Client: What stands out at this site is a lysine, a long, positively charged side chain on one of the target's strands. The target is oxidized purine nucleoside triphosphate hydrolase from Candidatus Sungbacteria, possibly just one domain, and I have a 67-residue minibinder.

Target: MDLSTHYTLCIVVDGGRVLLGEKKTGWGQGDWNAFGGRVEAGESNEQAMSRELFEEVGLRAVLSRPCGKIIGDFQPSGEQATVHLYIVSAFAGEPHESDEMRPQWFSADNLPLDRMWKGDRLWFQGVIAGKSVYGHIHYADEREFISSNLTWVDK

Starting binder: QLKLSLLKKIVEENGGDYESVRDVVEEAADIDDDDDAIRVLKVFFPNMTDEEAEELIEEVREYLKEQ

The two are predicted to dock like this:
Amino acid sequence: MDLSTHYTLCIVVDGGRVLLGEKKTGWGQGDWNAFGGRVEAGESNEQAMSRELFEEVGLRAVLSRPCGKIIGDFQPSGEQATVHLYIVSAFAGEPHESDEMRPQWFSADNLPLDRMWKGDRLWFQGVIAGKSVYGHIHYADEREFISSNLTWVDK
Amino acid sequence: QLKLSLLKKIVEENGGDYESVRDVVEEAADIDDDDDAIRVLKVFFPNMTDEEAEELIEEVREYLKEQ
Repeated sequence: MDLSTHYTLCIVVDGGRVLLGEKKTGWGQGDWNAFGGRVEAGESNEQAMSRELFEEVGLRAVLSRPCGKIIGDFQPSGEQATVHLYIVSAFAGEPHESDEMRPQWFSADNLPLDRMWKGDRLWFQGVIAGKSVYGHIHYADEREFISSNLTWVDK
Repeated sequence: QLKLSLLKKIVEENGGDYESVRDVVEEAADIDDDDDAIRVLKVFFPNMTDEEAEELIEEVREYLKEQ
């Protein structure tokens, strides 16, 4: 039986800006994240990505593309999180605050890296630049970065 | 079938679950540049040789054409 849990993350971009959400509660409270969550039974990755984006900030993806797959390996638990990454470059609606997230636009050149998940710092700027990322990030406990093995594909 | 025999071999040699292996294999096969596709396969399946990755990509692309 596979121990990996599947998640989506979507990075909403518009004219050199990136939309992030400040996590209001739960795991990672106070950090800035892309939008996403667990893929539920019966959902495709795209369905989960769209559902989470709407739930968290009220946006409907109009143009999206996959931009990578990262497996997070956690120790000592041995748990894995498989994260399916998307860029959303066109959307409908206006960002609004939800119970989970407070949205804010950032310049792609001035991301709040010191308040983002440490693993995300490794790939965020590359995918915003149009690359796709694949590989593993290794953590000790749920927040401490250990190492990574990532490869990049243009486009 | 591609799903069973090929995926089983990859899982036996590299670990992982069948769904995740299928997702990686199909994603890699959709990458236009063969060298890039090989690198993606090998980051997820470190025991795979370049030759095995090349053949896998070709087989998966043929399989997907028939879908």

Consultant: That is the target's Lys69, which faces the binder's second helix. The binder's third helix lies across the target's Tyr134, Gly135 and Thr151. Every structure and binding effect we discuss is computed, not measured. Each round's substitutions are made in the binder and compared with the reference, the best design so far.

Client: Round one is Asp17→Leu + Val24→Asn + Glu27→Gln. Asp17 grazes the target's Asp2, Val24 rests against its Lys69, and Glu27 forms a salt bridge with that lysine. What is the net effect?

Consultant: A large predicted loss in binding, with no reliable placement of the binder. Neutralizing Glu27 may contribute, but the substitutions cannot be separated.

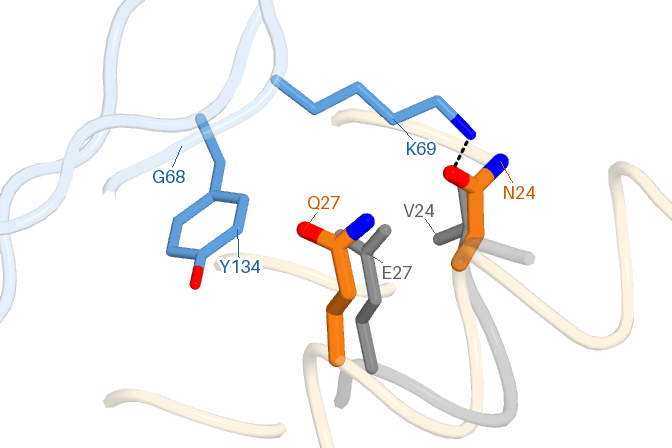
Glu27→Gln and Val24→Asn near the target's Lys69 and Tyr134, with old side chains gray, new ones orange and target residues blue. Throughout, dashed lines are the polar contacts of just the one model drawn; only those that persist from model to model count as bonds in the text.

Client: Val43 sits in the third helix against the target's Tyr134, Gly135, Asn149 and Thr151. Is Val43→Gln harmful or helpful?

Consultant: Harmful, the prediction says. Glutamine hydrogen-bonds to the target's Thr151 and Asn149 backbone, but the binder's Arg39 loses its hydrogen bonds. A longer side chain probably disturbs a close fit.

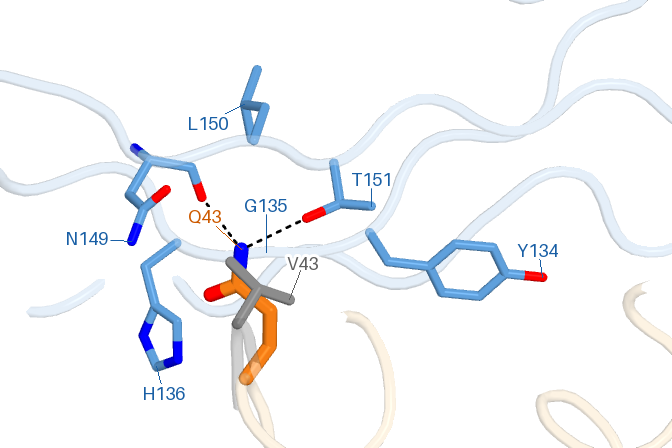
Val43→Gln beside the target's Tyr134, Gly135, Asn149 and Thr151.

Client: Glu55, in the fourth helix, has no lasting target contact. Before I order Glu55→Gln, does it hurt binding?

Consultant: No, it is predicted to be essentially neutral. Glutamine stays off the interface too, so the starting design remains the reference.

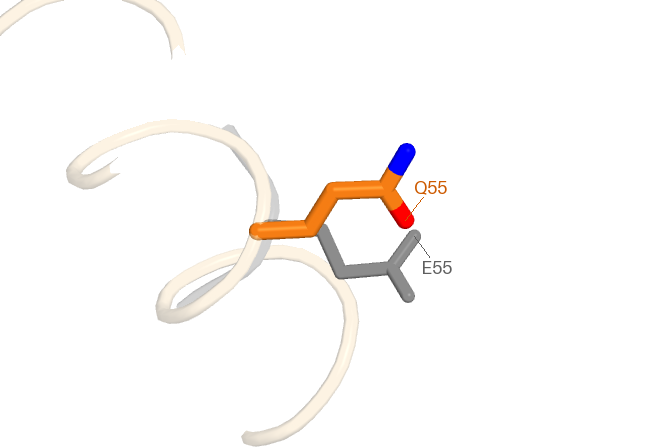
Glu55→Gln, with no target residue close enough to draw.

Client: Comment on Ser20→Tyr + Arg39→Tyr + Phe44→Ile. Ser20 brushes the target's His6, Arg39 hydrogen-bonds to its Thr151 and Trp152 backbone, and Phe44 covers its Lys69, Ile71, Tyr134 and Gly135.

Consultant: That strongly disfavors predicted binding, and no dependable complex emerges. Losing the arginine's hydrogen bonds or the broad phenyl ring could each matter.

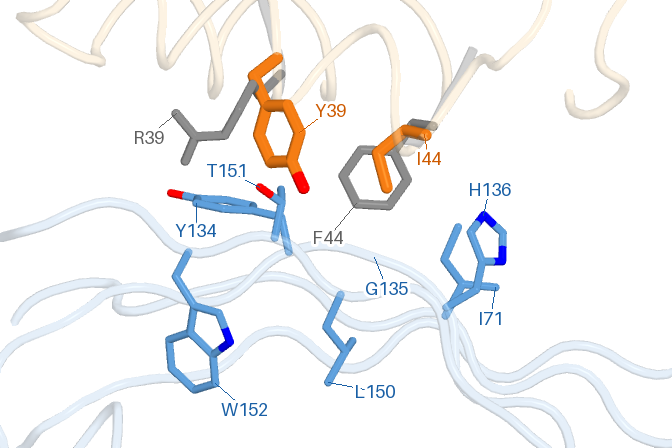
Phe44→Ile and Arg39→Tyr, laid onto the earlier pose near the target's Ile71, Tyr134 and Thr151.

Client: Would Phe44→Gly alone, removing the ring from that same patch, make binding worse or better?

Consultant: Much worse, as modelled, with no trustworthy pose. Glycine presumably leaves a nonpolar surface uncovered, and it also tends to destabilize helices.

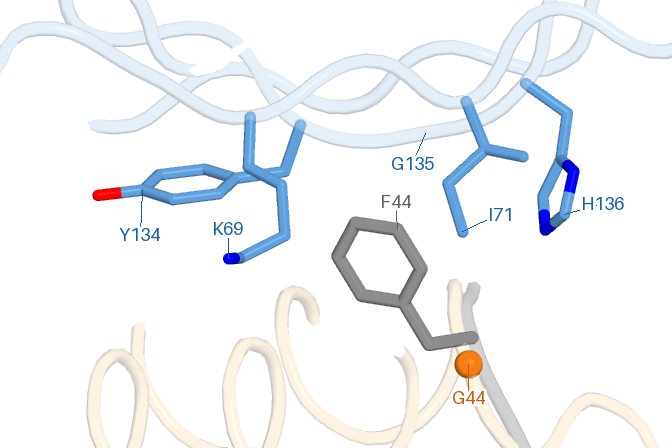
Phe44→Gly, laid onto the earlier pose by the target's Lys69, Ile71 and Tyr134.

Client: And the net effect of Phe44→Asp, replacing that ring beside the target's Lys69 with an acid?

Consultant: A predicted loss. Aspartate forms a salt bridge with the lysine but gives up the ring's packing, and the binder's Arg39 loses its hydrogen bonds. Charge pairing seems only partly to compensate.

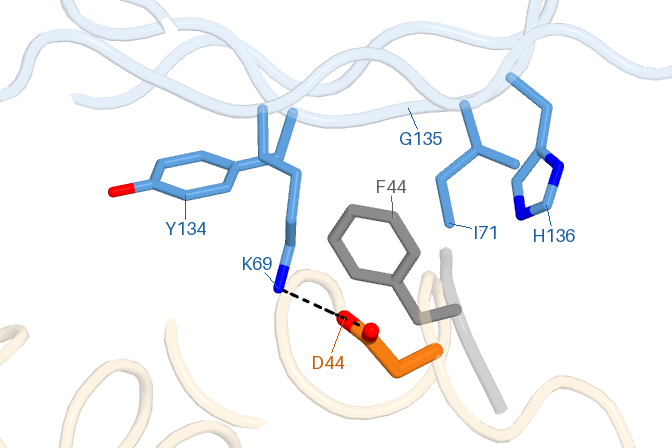
Phe44→Asp near the target's Lys69, Ile71 and Tyr134.

Client: Is Asp17→Thr + Glu27→Leu + Val43→Met harmful or helpful? It changes the faint contact with the target's Asp2, the salt bridge to its Lys69 and the valine over its Gly135.

Consultant: Very harmful in the prediction, which finds no convincing arrangement. The missing charge and crowding at position 43 are both plausible causes.

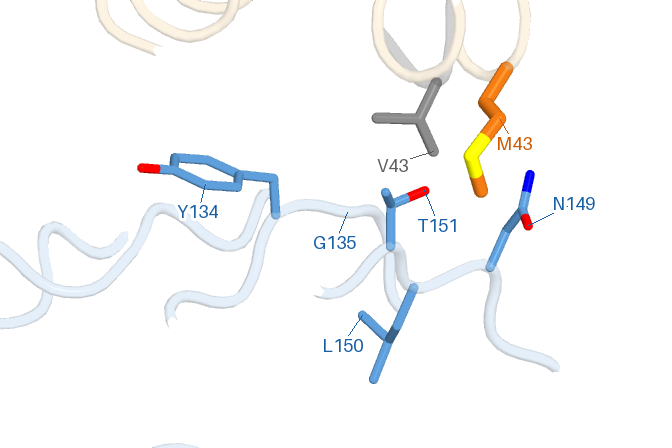
Val43→Met by the target's Tyr134, Gly135, Asn149 and Thr151.

Client: Does Glu27→Lys + Arg39→His + Phe44→Tyr hurt? The old residues meet the target's Lys69, Thr151 and Ile71, respectively, among others.

Consultant: Yes, predicted binding suffers badly, and the pose becomes uncertain. Lysine could repel the target's Lys69, histidine has less reach than arginine, and tyrosine adds a hydroxyl to accommodate. None can be blamed individually.

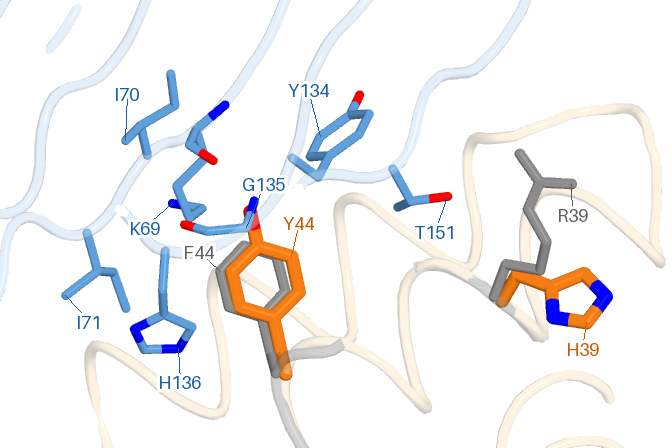
Phe44→Tyr and Arg39→His, laid onto the earlier pose near the target's Ile71, Tyr134 and Thr151.

Client: Comment on Asp17→Phe + Val24→Ala + Asp36→Ser. Asp17 skims the target's Asp2, Val24 meets its Lys69, and Asp36 lies against its Val153.

Consultant: It disfavors computed binding. Alanine still reaches the lysine, but serine loses Val153 and phenylalanine only grazes the target's His6. The binder's Arg39 loses its hydrogen bonds, suggesting a shift that a new salt bridge, from binder Asp30 to target Lys155, does not offset.

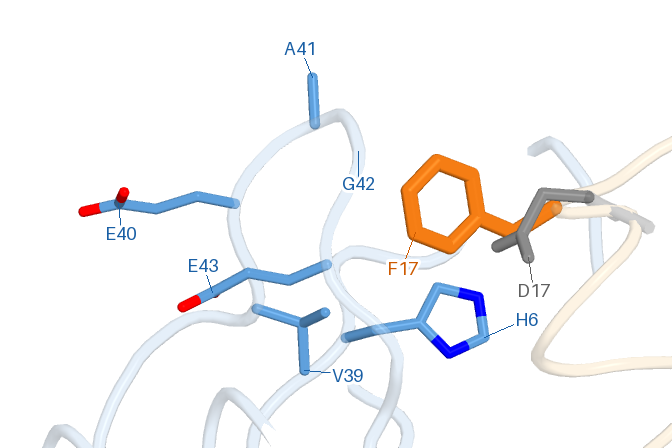
Asp17→Phe, with the old binder laid onto the new pose, near the target's His6, Glu40 and Glu43.

Client: Val40, in the third helix, leans on the target's Tyr134. Would Val40→Thr be worse or better?

Consultant: Far worse, by prediction, with no credible docking. Threonine is nearly the same shape, so the likely problem is a hydroxyl where a methyl group met the aromatic ring.

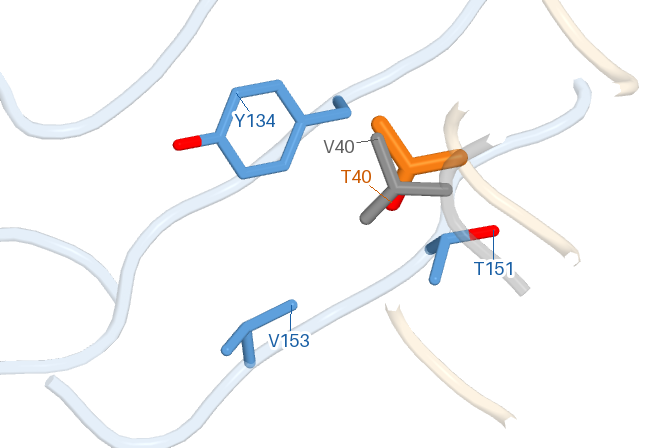
Val40→Thr beside the target's Tyr134, Thr151 and Val153.

Client: Asp23, in the second helix, only just reaches the target's Lys69 and His84. What is the net effect of Asp23→Glu?

Consultant: A predicted gain in binding. Glutamate forms a salt bridge with Lys69 and a hydrogen bond to the target's Asn45. The extra methylene apparently brings the same charge within range. This becomes the reference.

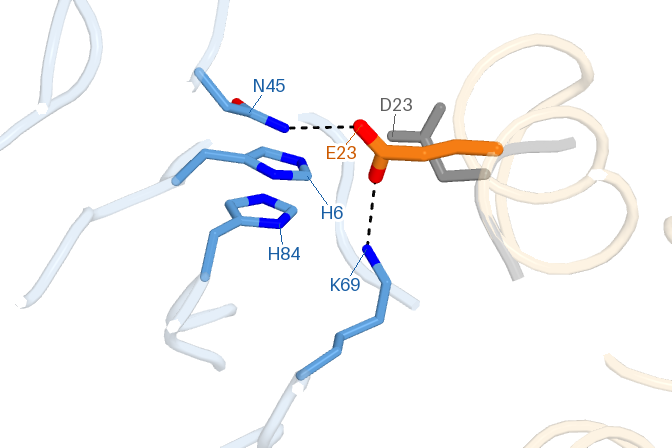
Asp23→Glu among the target's His6, Asn45, Lys69 and His84.

Client: Is Asp17→Glu + Glu23→Asp + Glu27→Val harmful or helpful? Asp17 now touches the target's Leu3, Glu23 holds its Asn45 and Lys69, and Glu27 shares that lysine.

Consultant: Harmful, according to the model. Asp23 keeps a salt bridge but misses Asn45, and Val27 trades its predecessor's bridge for contact with the target's Tyr134. Glu17's contacts with the target's Met1 and Asp2 seem not to repay those losses.

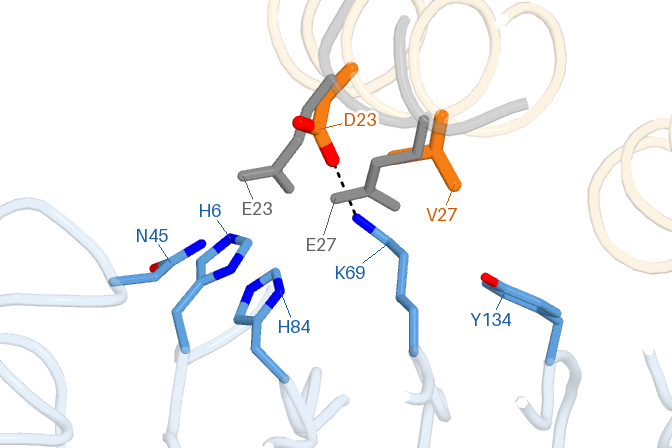
Glu23→Asp and Glu27→Val near the target's Asn45, Lys69 and Tyr134.

Client: Before I order Glu23→Gln + Asp36→Asn + Arg39→Gln, does it hurt? Glu23 engages the target's Asn45 and Lys69, Asp36 its Val153, and Arg39 its Thr151 and Trp152.

Consultant: Yes, predicted binding falls sharply. Asn36 still lies against Val153, but the glutamines make only glancing contacts. Losing polar links from both helices probably explains it.

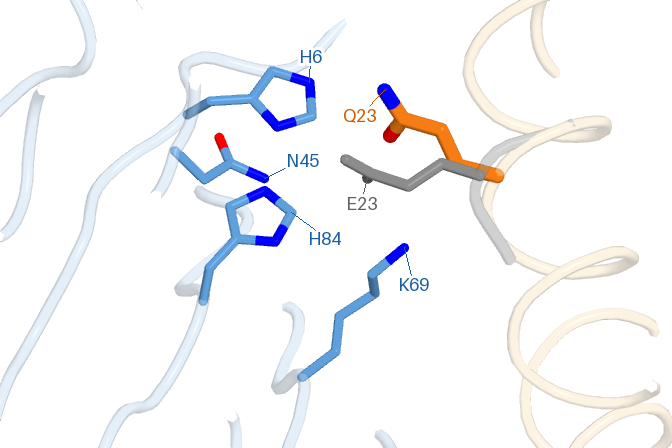
Glu23→Gln near the target's Asn45, Lys69 and His84.

Client: Comment on Glu23→Asp + Asp36→Gln + Arg39→Lys, which replaces those same contacting residues while keeping the charges at 23 and 39.

Consultant: It disfavors predicted binding. Gln36 adds a hydrogen bond to the target's Asp154, but Asp23 hardly reaches its Lys69 and Lys39 hardly reaches its Thr151. Length and hydrogen-bond geometry appear to matter as well as charge.

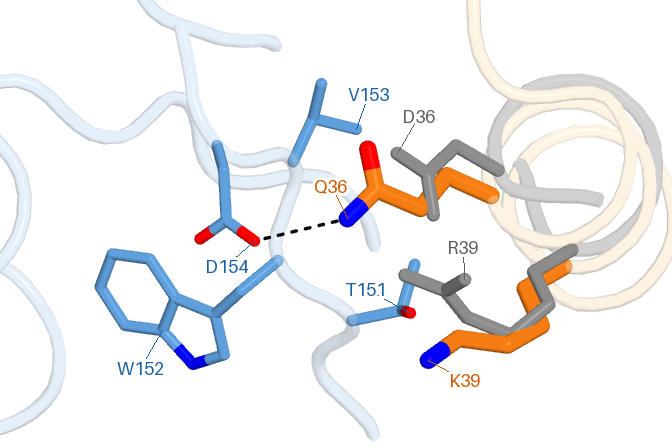
Asp36→Gln and Arg39→Lys along the target's Thr151, Trp152, Val153 and Asp154.

Client: Would Val21→Ile + Glu23→Phe + Glu27→Ser be worse or better? Val21 has no regular target contact, while both glutamates pair with the target's Lys69.

Consultant: Much worse in the computation, which cannot place the binder reliably. Stripping the lysine of its acidic partners is the likeliest cause.

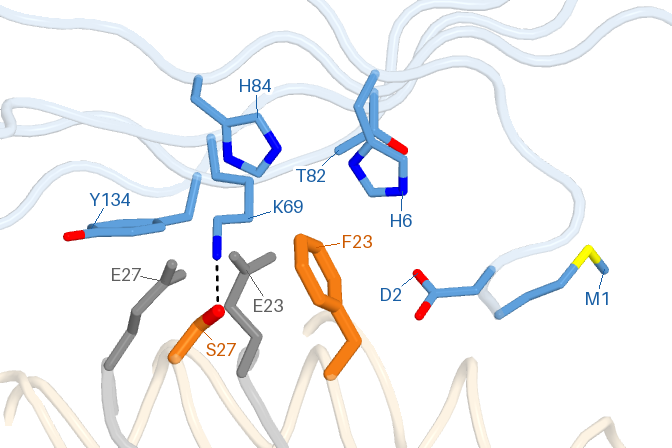
Glu23→Phe and Glu27→Ser near the target's Lys69, His84 and Tyr134.

Client: What is the net effect of Glu23→Val alone, at the position linking the target's Asn45 and Lys69?

Consultant: A large predicted loss. Valine merely brushes both, and the binder's Arg39 loses its hydrogen bonds too. A long acid here may help hold the whole binder in position.

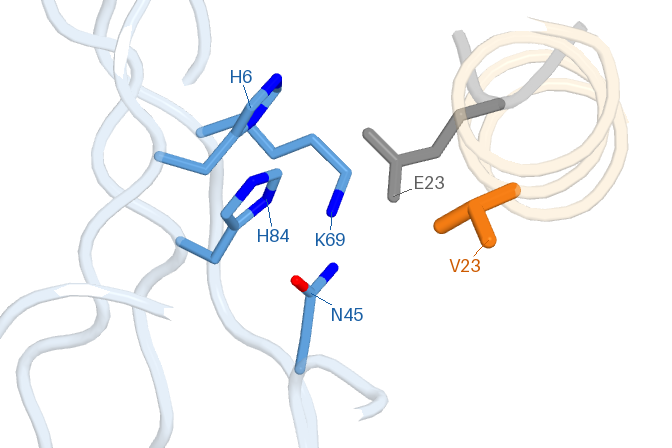
Glu23→Val beside the target's Asn45 and Lys69.

Client: Is Ser5→Pro + Ser20→Asp + Glu26→Phe harmful or helpful? Ser20 lightly touches the target's His6, and the others make no steady contact.

Consultant: Helpful, the prediction says, and all three carry into the new reference. Asp20 hydrogen-bonds to His6 and meets the target's Leu3, while the binder's Phe44 gains contact with the target's Met1. Pro5 and Phe26 stay off the interface, so Asp20 is the likeliest contributor, though it is not tested alone.

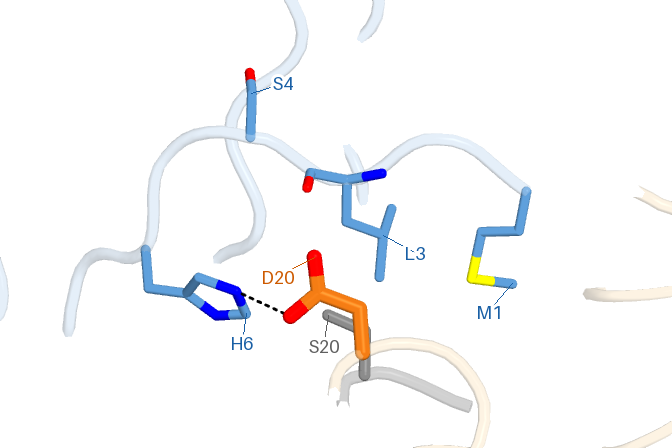
Ser20→Asp near the target's Leu3, Ser4 and His6.

Client: Val24 now rests against the target's Met1 and Lys69. Does Val24→Thr hurt binding?

Consultant: No, it is predicted to help, and it joins the reference. Threonine hydrogen-bonds to Lys69, although the binder's contacts with Met1 fall away. Unlike at position 40, the hydroxyl finds a polar partner, which probably explains the difference.

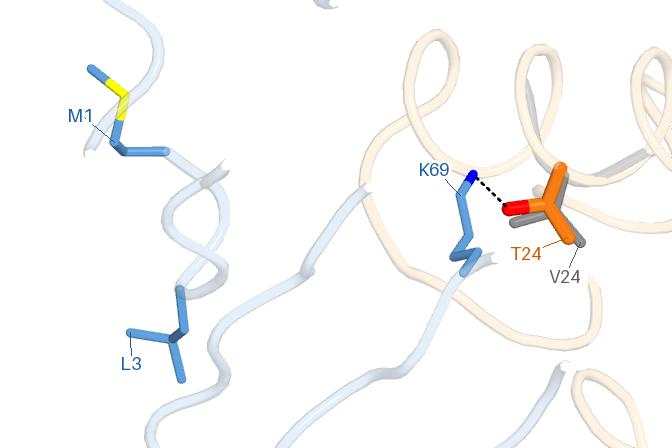
Val24→Thr near the target's Met1, Leu3 and Lys69.

Client: Ile31, in a loop, nestles against the target's Tyr134 and Val153. Comment on Ile31→Val.

Consultant: It disfavors modelled binding. Valine keeps Val153 but loses Tyr134, suggesting that isoleucine's extra carbon is needed to span them.

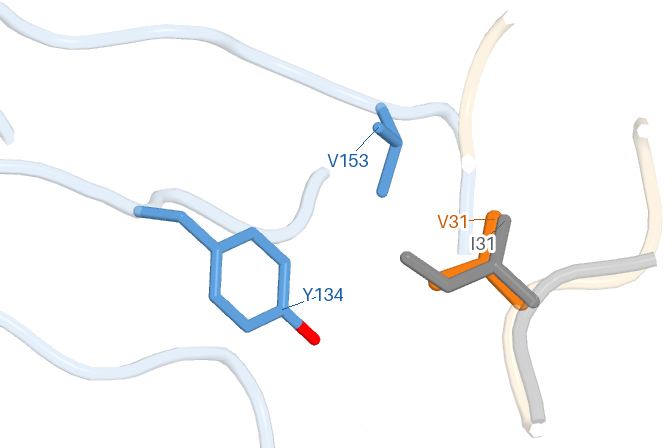
Ile31→Val beside the target's Tyr134 and Val153.

Client: Which design comes out best overall?

Consultant: The one carrying Ser5→Pro + Ser20→Asp + Asp23→Glu + Val24→Thr + Glu26→Phe. It is predicted to bind far better than the start, with a confidently modelled interface.

Its sequence: QLKLPLLKKIVEENGGDYEDVRETVFEAADIDDDDDAIRVLKVFFPNMTDEEAEELIEEVREYLKEQ

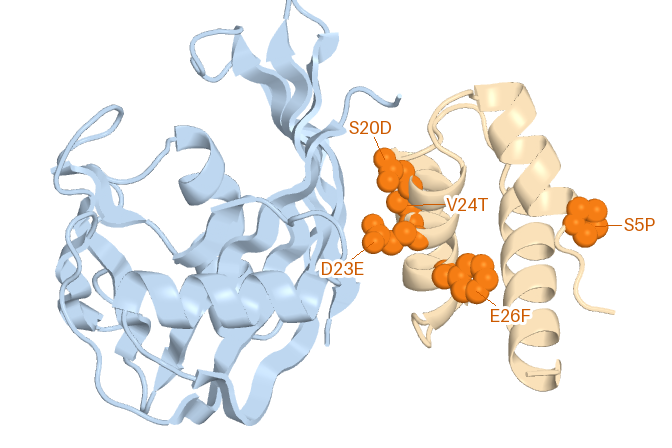
The final complex, with the target pale blue, the binder pale orange and side chains that differ from the start as orange spheres.

Client: So what does this target want from a binder?

Consultant: The predictions favor polar partners around the target's Lys69: glutamate at binder position 23, long enough to reach its Asn45 too, threonine at 24 and glutamate at 27. Aspartate at 20 appears to suit the target's His6. Around the target's Tyr134, they favor closely fitting nonpolar side chains, the binder's Ile31, Val40, Val43 and Phe44. Binder Arg39 ties down the target's Thr151 and Trp152 backbone, with binder Asp36 against its Val153. The evidence for 20, 27, 36 and 39 comes only from combined substitutions.

The predictions argue against shortening or neutralizing the acids facing the lysine, replacing Arg39, trimming Ile31 or Phe44, and putting polar groups at 40, 43 or 44, even when they would bring a new hydrogen bond or salt bridge.